The target was dihydroneopterin aldolase from a Verrucomicrobiaceae bacterium.

Target sequence: MSSSTTRRRNSAGFPPPTLSNSISTNPPASSSRRLSDRNSFPMQTPDTIEIRRLRVETHIGVPDEERAASQTLLVTIRMTPSQGFDGLADDISRTIDYYQVSLSIEALAAAKPRKLIETLATDIAGHLLENHPLSHVAITIEKHILPNTECVAVHIERAR

Starting nanobody, numbered sequentially and not by an antibody scheme: EVQLVESGGGLVQAGGSLRLSCAASGFTFDNAVLTWYRQAPGKEREWVAAIIIGGFTDYADSVKGRFTISRDNSKNTVYLQMNSLKPEDTAVYYCNVKIKEGGRRWYSYWGQGTQVTVSS

Computed backbone of the complex, before any changes:
């Protein structure tokens, strides 16, 4: 007989497992987790601003004929400001202006043709870290080109 | 109305230098993509260099190390400093600006071009 009364559907007829068949040397998991959590709880996760699936127009692709025409890519940017959101005094000058960031990313994409979406991703990350007080950025670029998948995507992260 | 006026073209010997200027009006440089293109006789227009706010610049491989794009926001002017010119650089050079203002669409505007001729 199965040792577990499965939470699965029709387990109602199974008797509960007998303790004499259980050779349990399980550590006291709940006590250990409680103490560990309290004593080693990490600091608060950083505040972030995310721009999701920003549509950018760019000339992209390895083949010359593909790169000749404009294509739309979808860019997701997650930014970690060097300072969190406390102390902003409701003042846009004290935080990252995500509208201006979105405009700059569109401009970067429009500024030159590129062969690789990896190159666009690294250009975006470098631009953001150089021009904004960020400790971290994560960039994802989606290109919807291949017939047997929803998209090809690249993802990079950069600090400082 | 957006207007772009190129100047600074002319005839120069190989190895020489020219500085092109593009004076712009009718928009704010802060969110513009500023680009130089060129078109040689019988060829398609070719991207040469671009600059955006924040100082990002890039160049076509054929001009890297010889050409420098820059801008002066107080004068609404973009420049192309062209050094070590070669006969292959002979072309009409066009200033281009791409702008997104208030909307979701980029608009592209072109100057009339300035001729650069590099003699051997």
């Amino acid at each position: 007989m199965s040792s577990s009364t499965t939470r699965r559907r029709n387990s109602a007829g199974f008797p509960p497992p007998t303790l004499s068949n259980s050779i349990s040397t399980n550590p006291p998991a709940s006590s250990s987790r409680r103490l560990s959590d309290r004593n080693s709880f990490p600091m608060q996760t950083p505040d972030t601003i995310e721009i999701r699936r920003l549509r950018v127009e760019t000339h992209i692709g390895v083949p010359d004929e593909e790169r000749a025409a404009s294509q739309t890519l979808l860019v997701t940017i997650r930014m970690t400001p060097s300072q969190g959101f406390d102390g902003l005094a409701d003042d846009i000058s004290r935080t990252i202006d995500y509208y201006q960031v979105s405009l700059s990313i569109e401009a970067l994409a429009a500024a030159k043709p590129r062969k690789l979406i990896e190159t666009l991703a690294t250009d975006i990350a470098g631009h953001l870290l150089e021009n904004h007080p960020l400790s971290h950025v994560a960039i994802t670029i989606e290109k919807h080109i291949l017939p047997n998948t929803e998209c090809v995507a690249v993802h990079i992260e950069r600090a400082r | 109305e957006v207007q772009l006026v190129e100047s600074g073209g002319g005839l120069v010997q190989a190895g020489g230098s020219l500085r092109l200027s593009c004076a712009a009006s009718g928009f704010t440089f802060d969110n513009a993509v500023l680009t130089w293109y060129r078109q040689a006789p019988g060829k398609e227009r070719e991207w040469v260099a671009a600059i955006i706010i924040g100082g990002f610049t890039d160049y076509a491989d054929s001009v890297k190390g010889r050409f420098t794009i820059s801008r002066d926001n107080s004068k609404n002017t973009v420049y192309l400093q062209m050094n070590s010119l070669k006969p292959e650089d002979t072309a009409v050079y066009y200033c281009n600006v791409k702008i997104k203002e208030g909307g979701r669409r980029w608009y592209s505007y072109w100057g009339q071009g300035t001729q650069v001729t590099v003699s051997s």

Every structure and binding outcome described here was predicted by computation, and none was measured.

The first mutant of the nanobody had glycine in place of Phe56 in CDR2 and isoleucine in place of Lys100 in CDR3. Phe56 had rested against target Leu108, and Lys100 had formed a salt bridge with target Glu106. The pair was predicted to be neutral, so the starting design remained the template. Gly56 made no lasting contact and Ile100 met target Leu103, while binder Arg104 gained a hydrogen bond to target Ser102 and a salt bridge to Glu106. This replacement bridge may have offset the loss of the original.

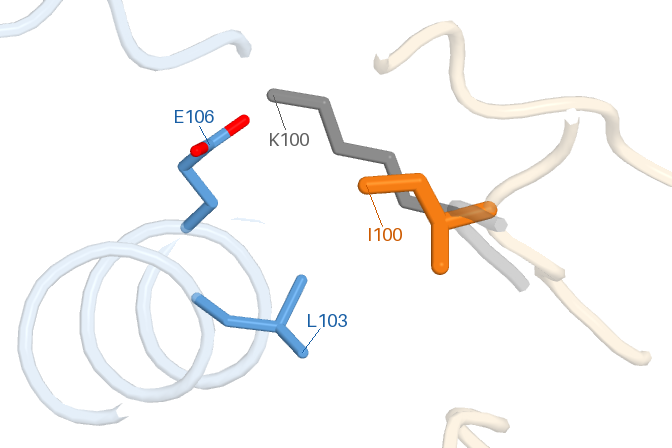
Isoleucine in place of Lys100 near target Leu103 and Glu106, with the old side chain gray, the new one orange and target residues blue. Dashes in these pictures mark polar contacts in a single prediction; the description keeps to bonds found in a majority of the models.

The next mutant had tyrosine in place of Thr35 in CDR1 and leucine in place of Ile52 in CDR2. Thr35 had grazed target Ala111, and Ile52 had lain against target Ala107. These mutations were expected to reduce affinity greatly. No reliable binding arrangement emerged, so the new contacts were unknown. Tyrosine may have been too large to fit beside the target helix, although leucine's different branching could also have mattered.

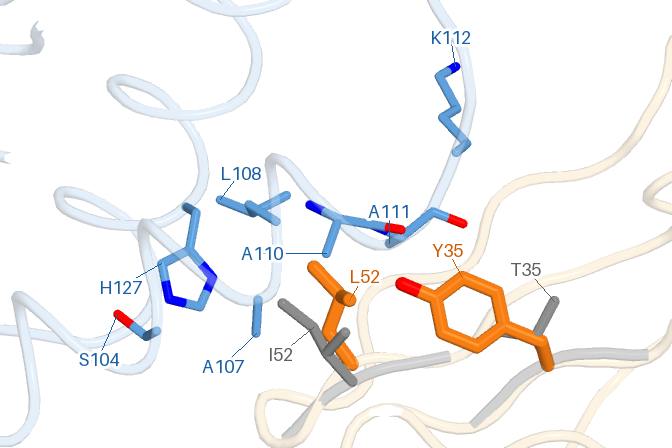
Tyrosine in place of Thr35 and leucine in place of Ile52, overlaid on the template's pose near target Ala107, Leu108, Ala110 and Ala111.

Isoleucine in place of Val33 in CDR1 was then combined with leucine in place of Ile53 in CDR2. Val33 had covered target Ala107, Ala110 and Ala111, whereas Ile53 had lacked a consistent partner. Predicted to be beneficial, this mutant became the template. Ile33 covered the same alanines, and Leu53 brushed target Leu103 and Ala107. Alanines leave a shallow nonpolar surface on a helix, which isoleucine's extra carbon plausibly filled better, but neither mutation was tested alone.

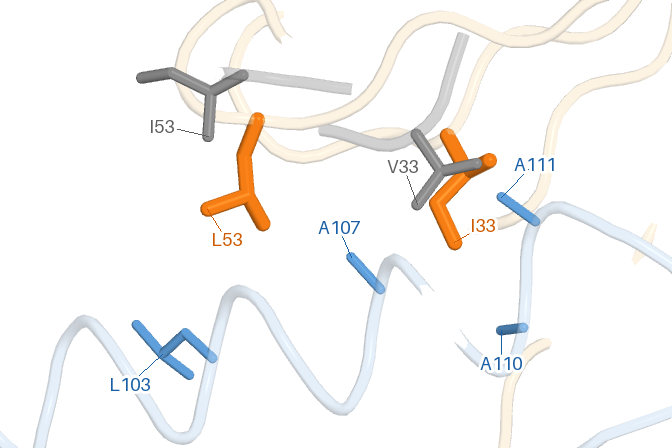
Isoleucine in place of Val33 and leucine in place of Ile53, with target Leu103, Ala107, Ala110 and Ala111.

Next came tyrosine in place of Phe56, whose ring lay against target His127 and Asn131 in the new template. Affinity was expected to stay about the same, and the mutation was not kept. The binder shifted, with Tyr56 contacting target Leu108 and His127 and hydrogen bonding to target Arg114, while binder Trp106 reached target Glu106. The new hydrogen bond may only have repaid the cost of taking its partners out of water.

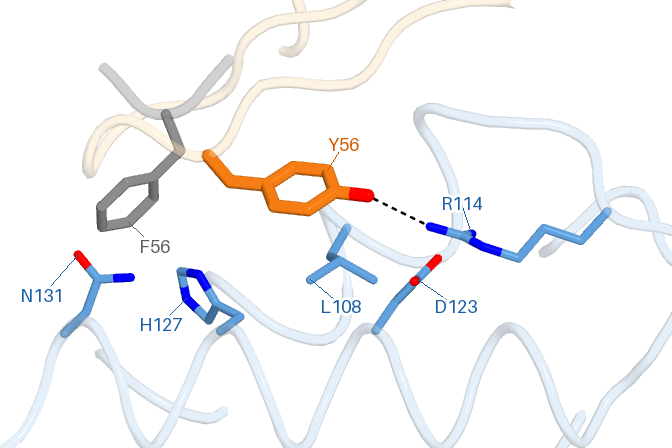
Tyrosine in place of Phe56, with target Leu108, Arg114, His127 and Asn131.

In CDR3, valine was put in place of Lys98, which had made only glancing contact with target Ala110. The mutation was predicted to be strongly deleterious. The mutant could not be placed on the target with confidence, and so slight an original contact did not explain why. Lysine may have helped to support the conformation of CDR3.

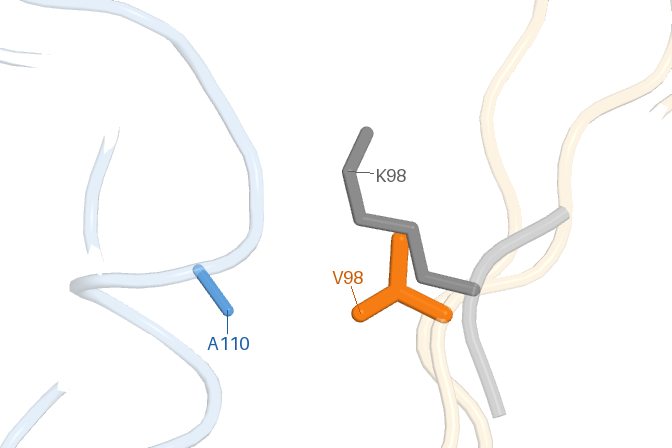
Valine in place of Lys98, with target Ala110.

Another mutant had tyrosine in place of Lys100, the salt-bridge partner of target Glu106. This was predicted to weaken binding sharply. Tyr100 settled against target Leu103, the binder moved, and its Trp106 lost contact with target Glu57. Unlike in the earlier mutant with isoleucine here, no substitute salt bridge appeared. An uncompensated loss of charge pairing, perhaps aggravated by the ring's bulk, was a likely cause.

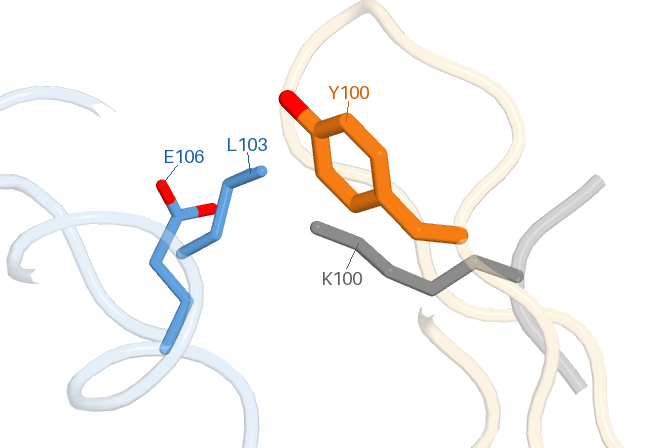
Tyrosine in place of Lys100, with target Leu103 and Glu106.

Asparagine was then introduced in place of both Phe56 and the CDR3 residue Arg104. Phe56 had touched target His127 and Asn131, and Arg104 had lain against target Arg55 despite their shared positive charge. The combination was expected to reduce affinity. In a shifted pose, Asn56 only skimmed the ring's former partners, Asn104 stayed against Arg55, and binder Trp106 exchanged target Glu57 for Glu106. Poorer packing by the short polar side chains may have outweighed any relief of repulsion.

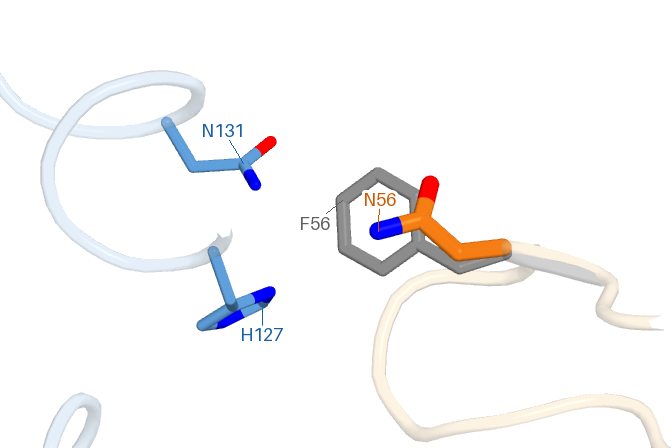
Asparagine in place of Phe56 near target His127 and Asn131, with the template overlaid on the mutant's pose.

Tyrosine in place of Ile33 changed the residue covering target Ala107, Ala110 and Ala111. The prediction was for much weaker binding. No dependable pose was found, possibly because the long, rigid side chain could not fit where the binder closely approached the helix.

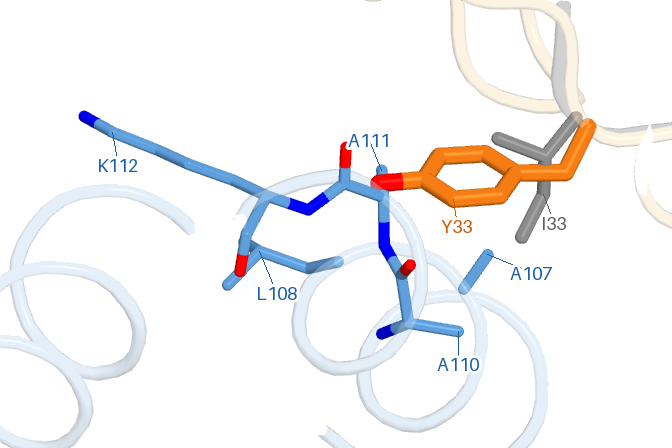
Tyrosine in place of Ile33, overlaid on the template's pose near target Ala107, Ala110 and Ala111.

The following mutant had arginine in place of Phe56 and histidine in place of Trp106 in CDR3. Phe56 had contacted target His127 and Asn131, while Trp106 had spanned target Glu57, Ala107 and Ala110. Together the mutations were predicted to be deleterious. Arg56 lay against target Leu108, His106 scarcely reached target Glu57 and Glu106, and binder Ile33 lost contact with Ala110. The smaller, more polar histidine probably covered the alanines less well, though arginine may have contributed to the outcome.

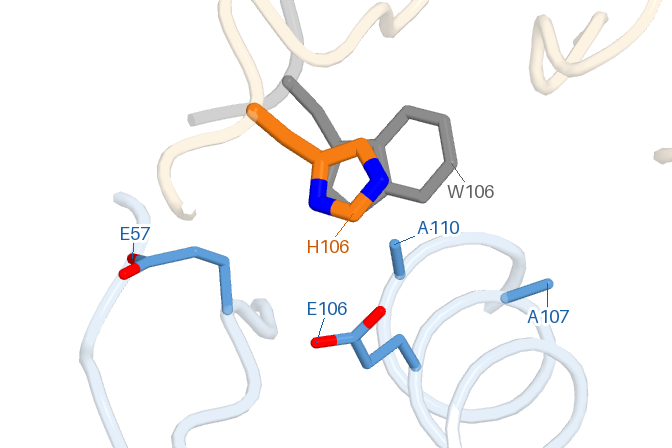
Histidine in place of Trp106, with target Glu57, Glu106, Ala107 and Ala110.

Within CDR2, valine in place of Ile52 was paired with leucine in place of Phe56. Ile52 had sat against target Ala107 and Leu108, and Phe56 against target His127 and Asn131. This pairing was predicted to weaken binding. The binder repositioned, with Val52 retaining only Ala107 and Leu56 lightly touching Leu108 and His127. Shrinking both side chains may have left the nonpolar surface underpacked.

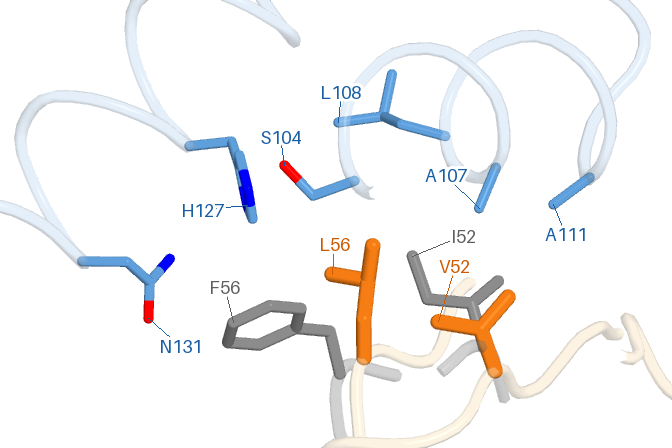
Valine in place of Ile52 and leucine in place of Phe56, with target Ala107, Leu108, His127 and Asn131.

Phenylalanine was next put in place of Arg104, which had rested against the like-charged target Arg55. The mutation was expected to enhance affinity and was carried into the template. Phe104 lay across Arg55, Glu57 and Thr72 on the target's strands, and binder Arg105 gained contact with Glu57. Binder Trp106 traded its packing against Glu57 for a backbone hydrogen bond to it and also met target Glu106. A neutral ring presumably removed the repulsion while offering a broad packing surface that asparagine had lacked.

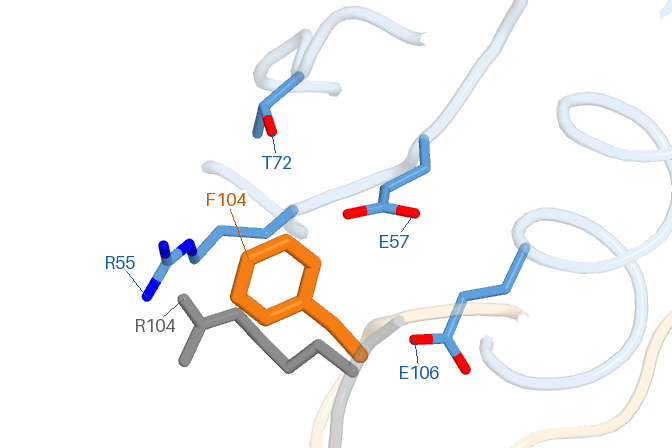
Phenylalanine in place of Arg104, with target Arg55, Glu57, Thr72 and Glu106.

On this template, tyrosine in place of Ile33 was combined with histidine in place of Trp106. Ile33 had covered target Ala107, Ala110 and Ala111, and Trp106 had touched target Glu106, Ala107 and Ala110 besides its backbone hydrogen bond to target Glu57. A large reduction in affinity was predicted. Tyr33 missed Ala111, and His106 kept only Ala110. Both mutations had appeared in earlier unfavorable mutants, suggesting that neither suited the alanine patch, although their shares here could not be separated.

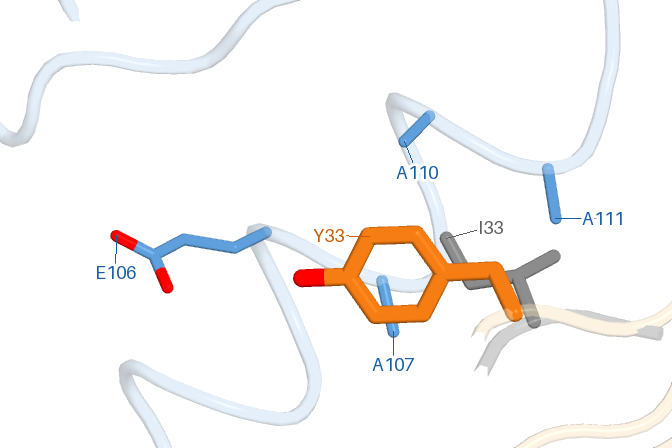
Tyrosine in place of Ile33, with target Glu106, Ala107, Ala110 and Ala111.

Another CDR2 mutant had proline in place of Leu53 and tryptophan in place of Phe56. In the template, these residues had contacted target Leu103 and His127, respectively. The pair was predicted to strengthen binding, and the mutant became the template. In an adjusted pose, Pro53 grazed target Ala107, Trp56 spanned target Leu108 and His127, and binder Ala50 met target Ala111. Proline may have stiffened the loop while the larger ring extended its packing, but neither could be credited alone.

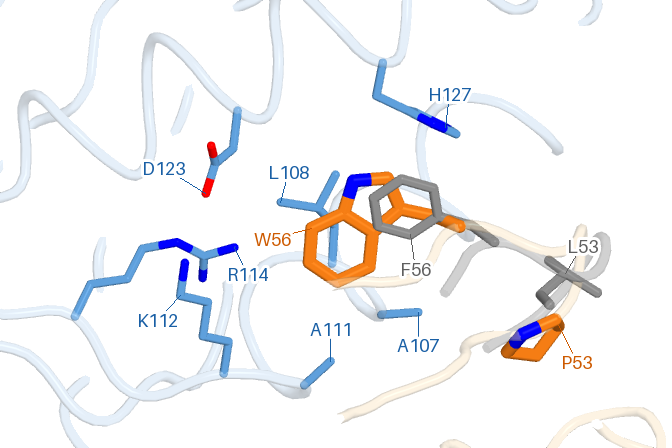
Proline in place of Leu53 and tryptophan in place of Phe56, with target Ala107, Leu108, Ala111 and His127.

Serine in place of Thr28 in CDR1 was then tried with threonine in place of Trp56. Thr28 had made no persistent contact, while Trp56 had covered target Leu108 and His127. The mutations were predicted to be neutral, leaving the template unchanged. Thr56 touched His127 and hydrogen bonded to it, while binder Ala50 lost contact with target Ala111. The polar bond may have compensated for lost packing, suggesting that a large ring was not essential here.

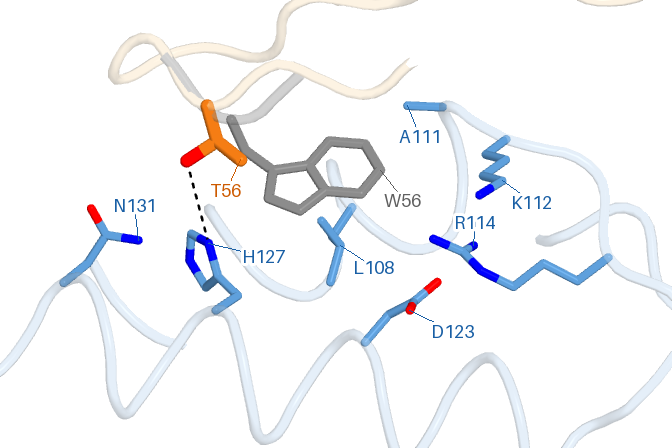
Threonine in place of Trp56, with target Leu108, Ala111 and His127.

Phenylalanine in place of Ile33 was paired with glycine in place of Ala50 in CDR2. Both original residues had touched target Ala111, and Ile33 had also covered target Ala107 and Ala110. The combination was predicted to be highly deleterious. It gave no trustworthy pose. The ring probably crowded the helix, as suspected for tyrosine, and glycine may also have removed useful packing or loosened the backbone.

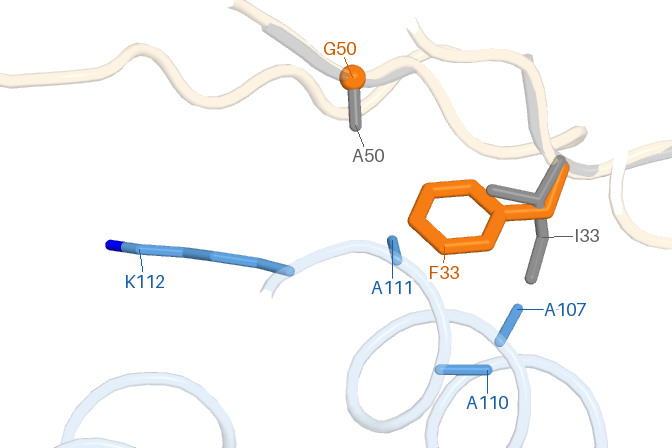
Phenylalanine in place of Ile33 and glycine in place of Ala50, overlaid on the template's pose near target Ala107, Ala110 and Ala111.

The best design overall had isoleucine in place of Val33, proline in place of Ile53, tryptophan in place of Phe56 and phenylalanine in place of Arg104. Together these were predicted to strengthen binding greatly over the start, and the interface was modelled with confidence.

Final sequence: EVQLVESGGGLVQAGGSLRLSCAASGFTFDNAILTWYRQAPGKEREWVAAIIPGGWTDYADSVKGRFTISRDNSKNTVYLQMNSLKPEDTAVYYCNVKIKEGGFRWYSYWGQGTQVTVSS

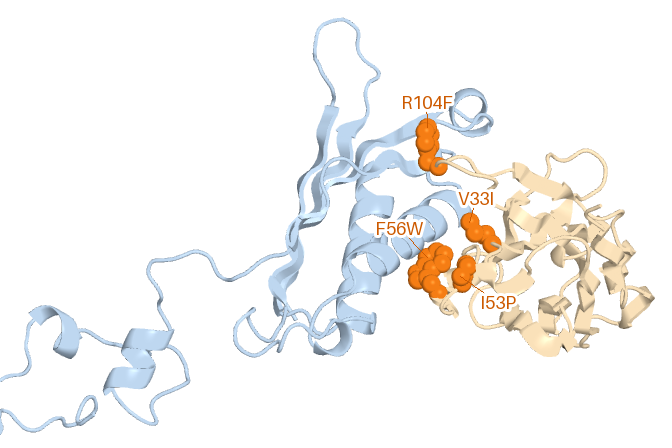
The final complex, with the target pale blue, the binder pale orange and the side chains that differ from the start as orange spheres.

The predictions favored a binder that fitted nonpolar side chains closely around target Ala107, Leu108, Ala110 and Ala111. Binder Ile33, Ala50, Ile52 and Trp106 supplied this packing, joined by Lys98. Around it, binder Lys100 paired with target Glu106, binder Arg105 with target Glu57, and binder Asp58 with target Lys112, while framework Trp47 hydrogen bonded to the backbone of target Ala111. Of these surrounding residues, only Lys100 was probed by mutation.

Beside target Arg55, the predictions favored a neutral aromatic residue over a positive one at binder position 104. Position 56 was more permissive, accepting either an aromatic ring or a hydrogen-bonding threonine, and tryptophan there was favored together with Pro53. The models argued against aromatic residues at position 33, valine at 98 and tyrosine at 100 and, less certainly because the mutations came in pairs, against extra bulk at 35 and smaller side chains at 50, 52 and 106.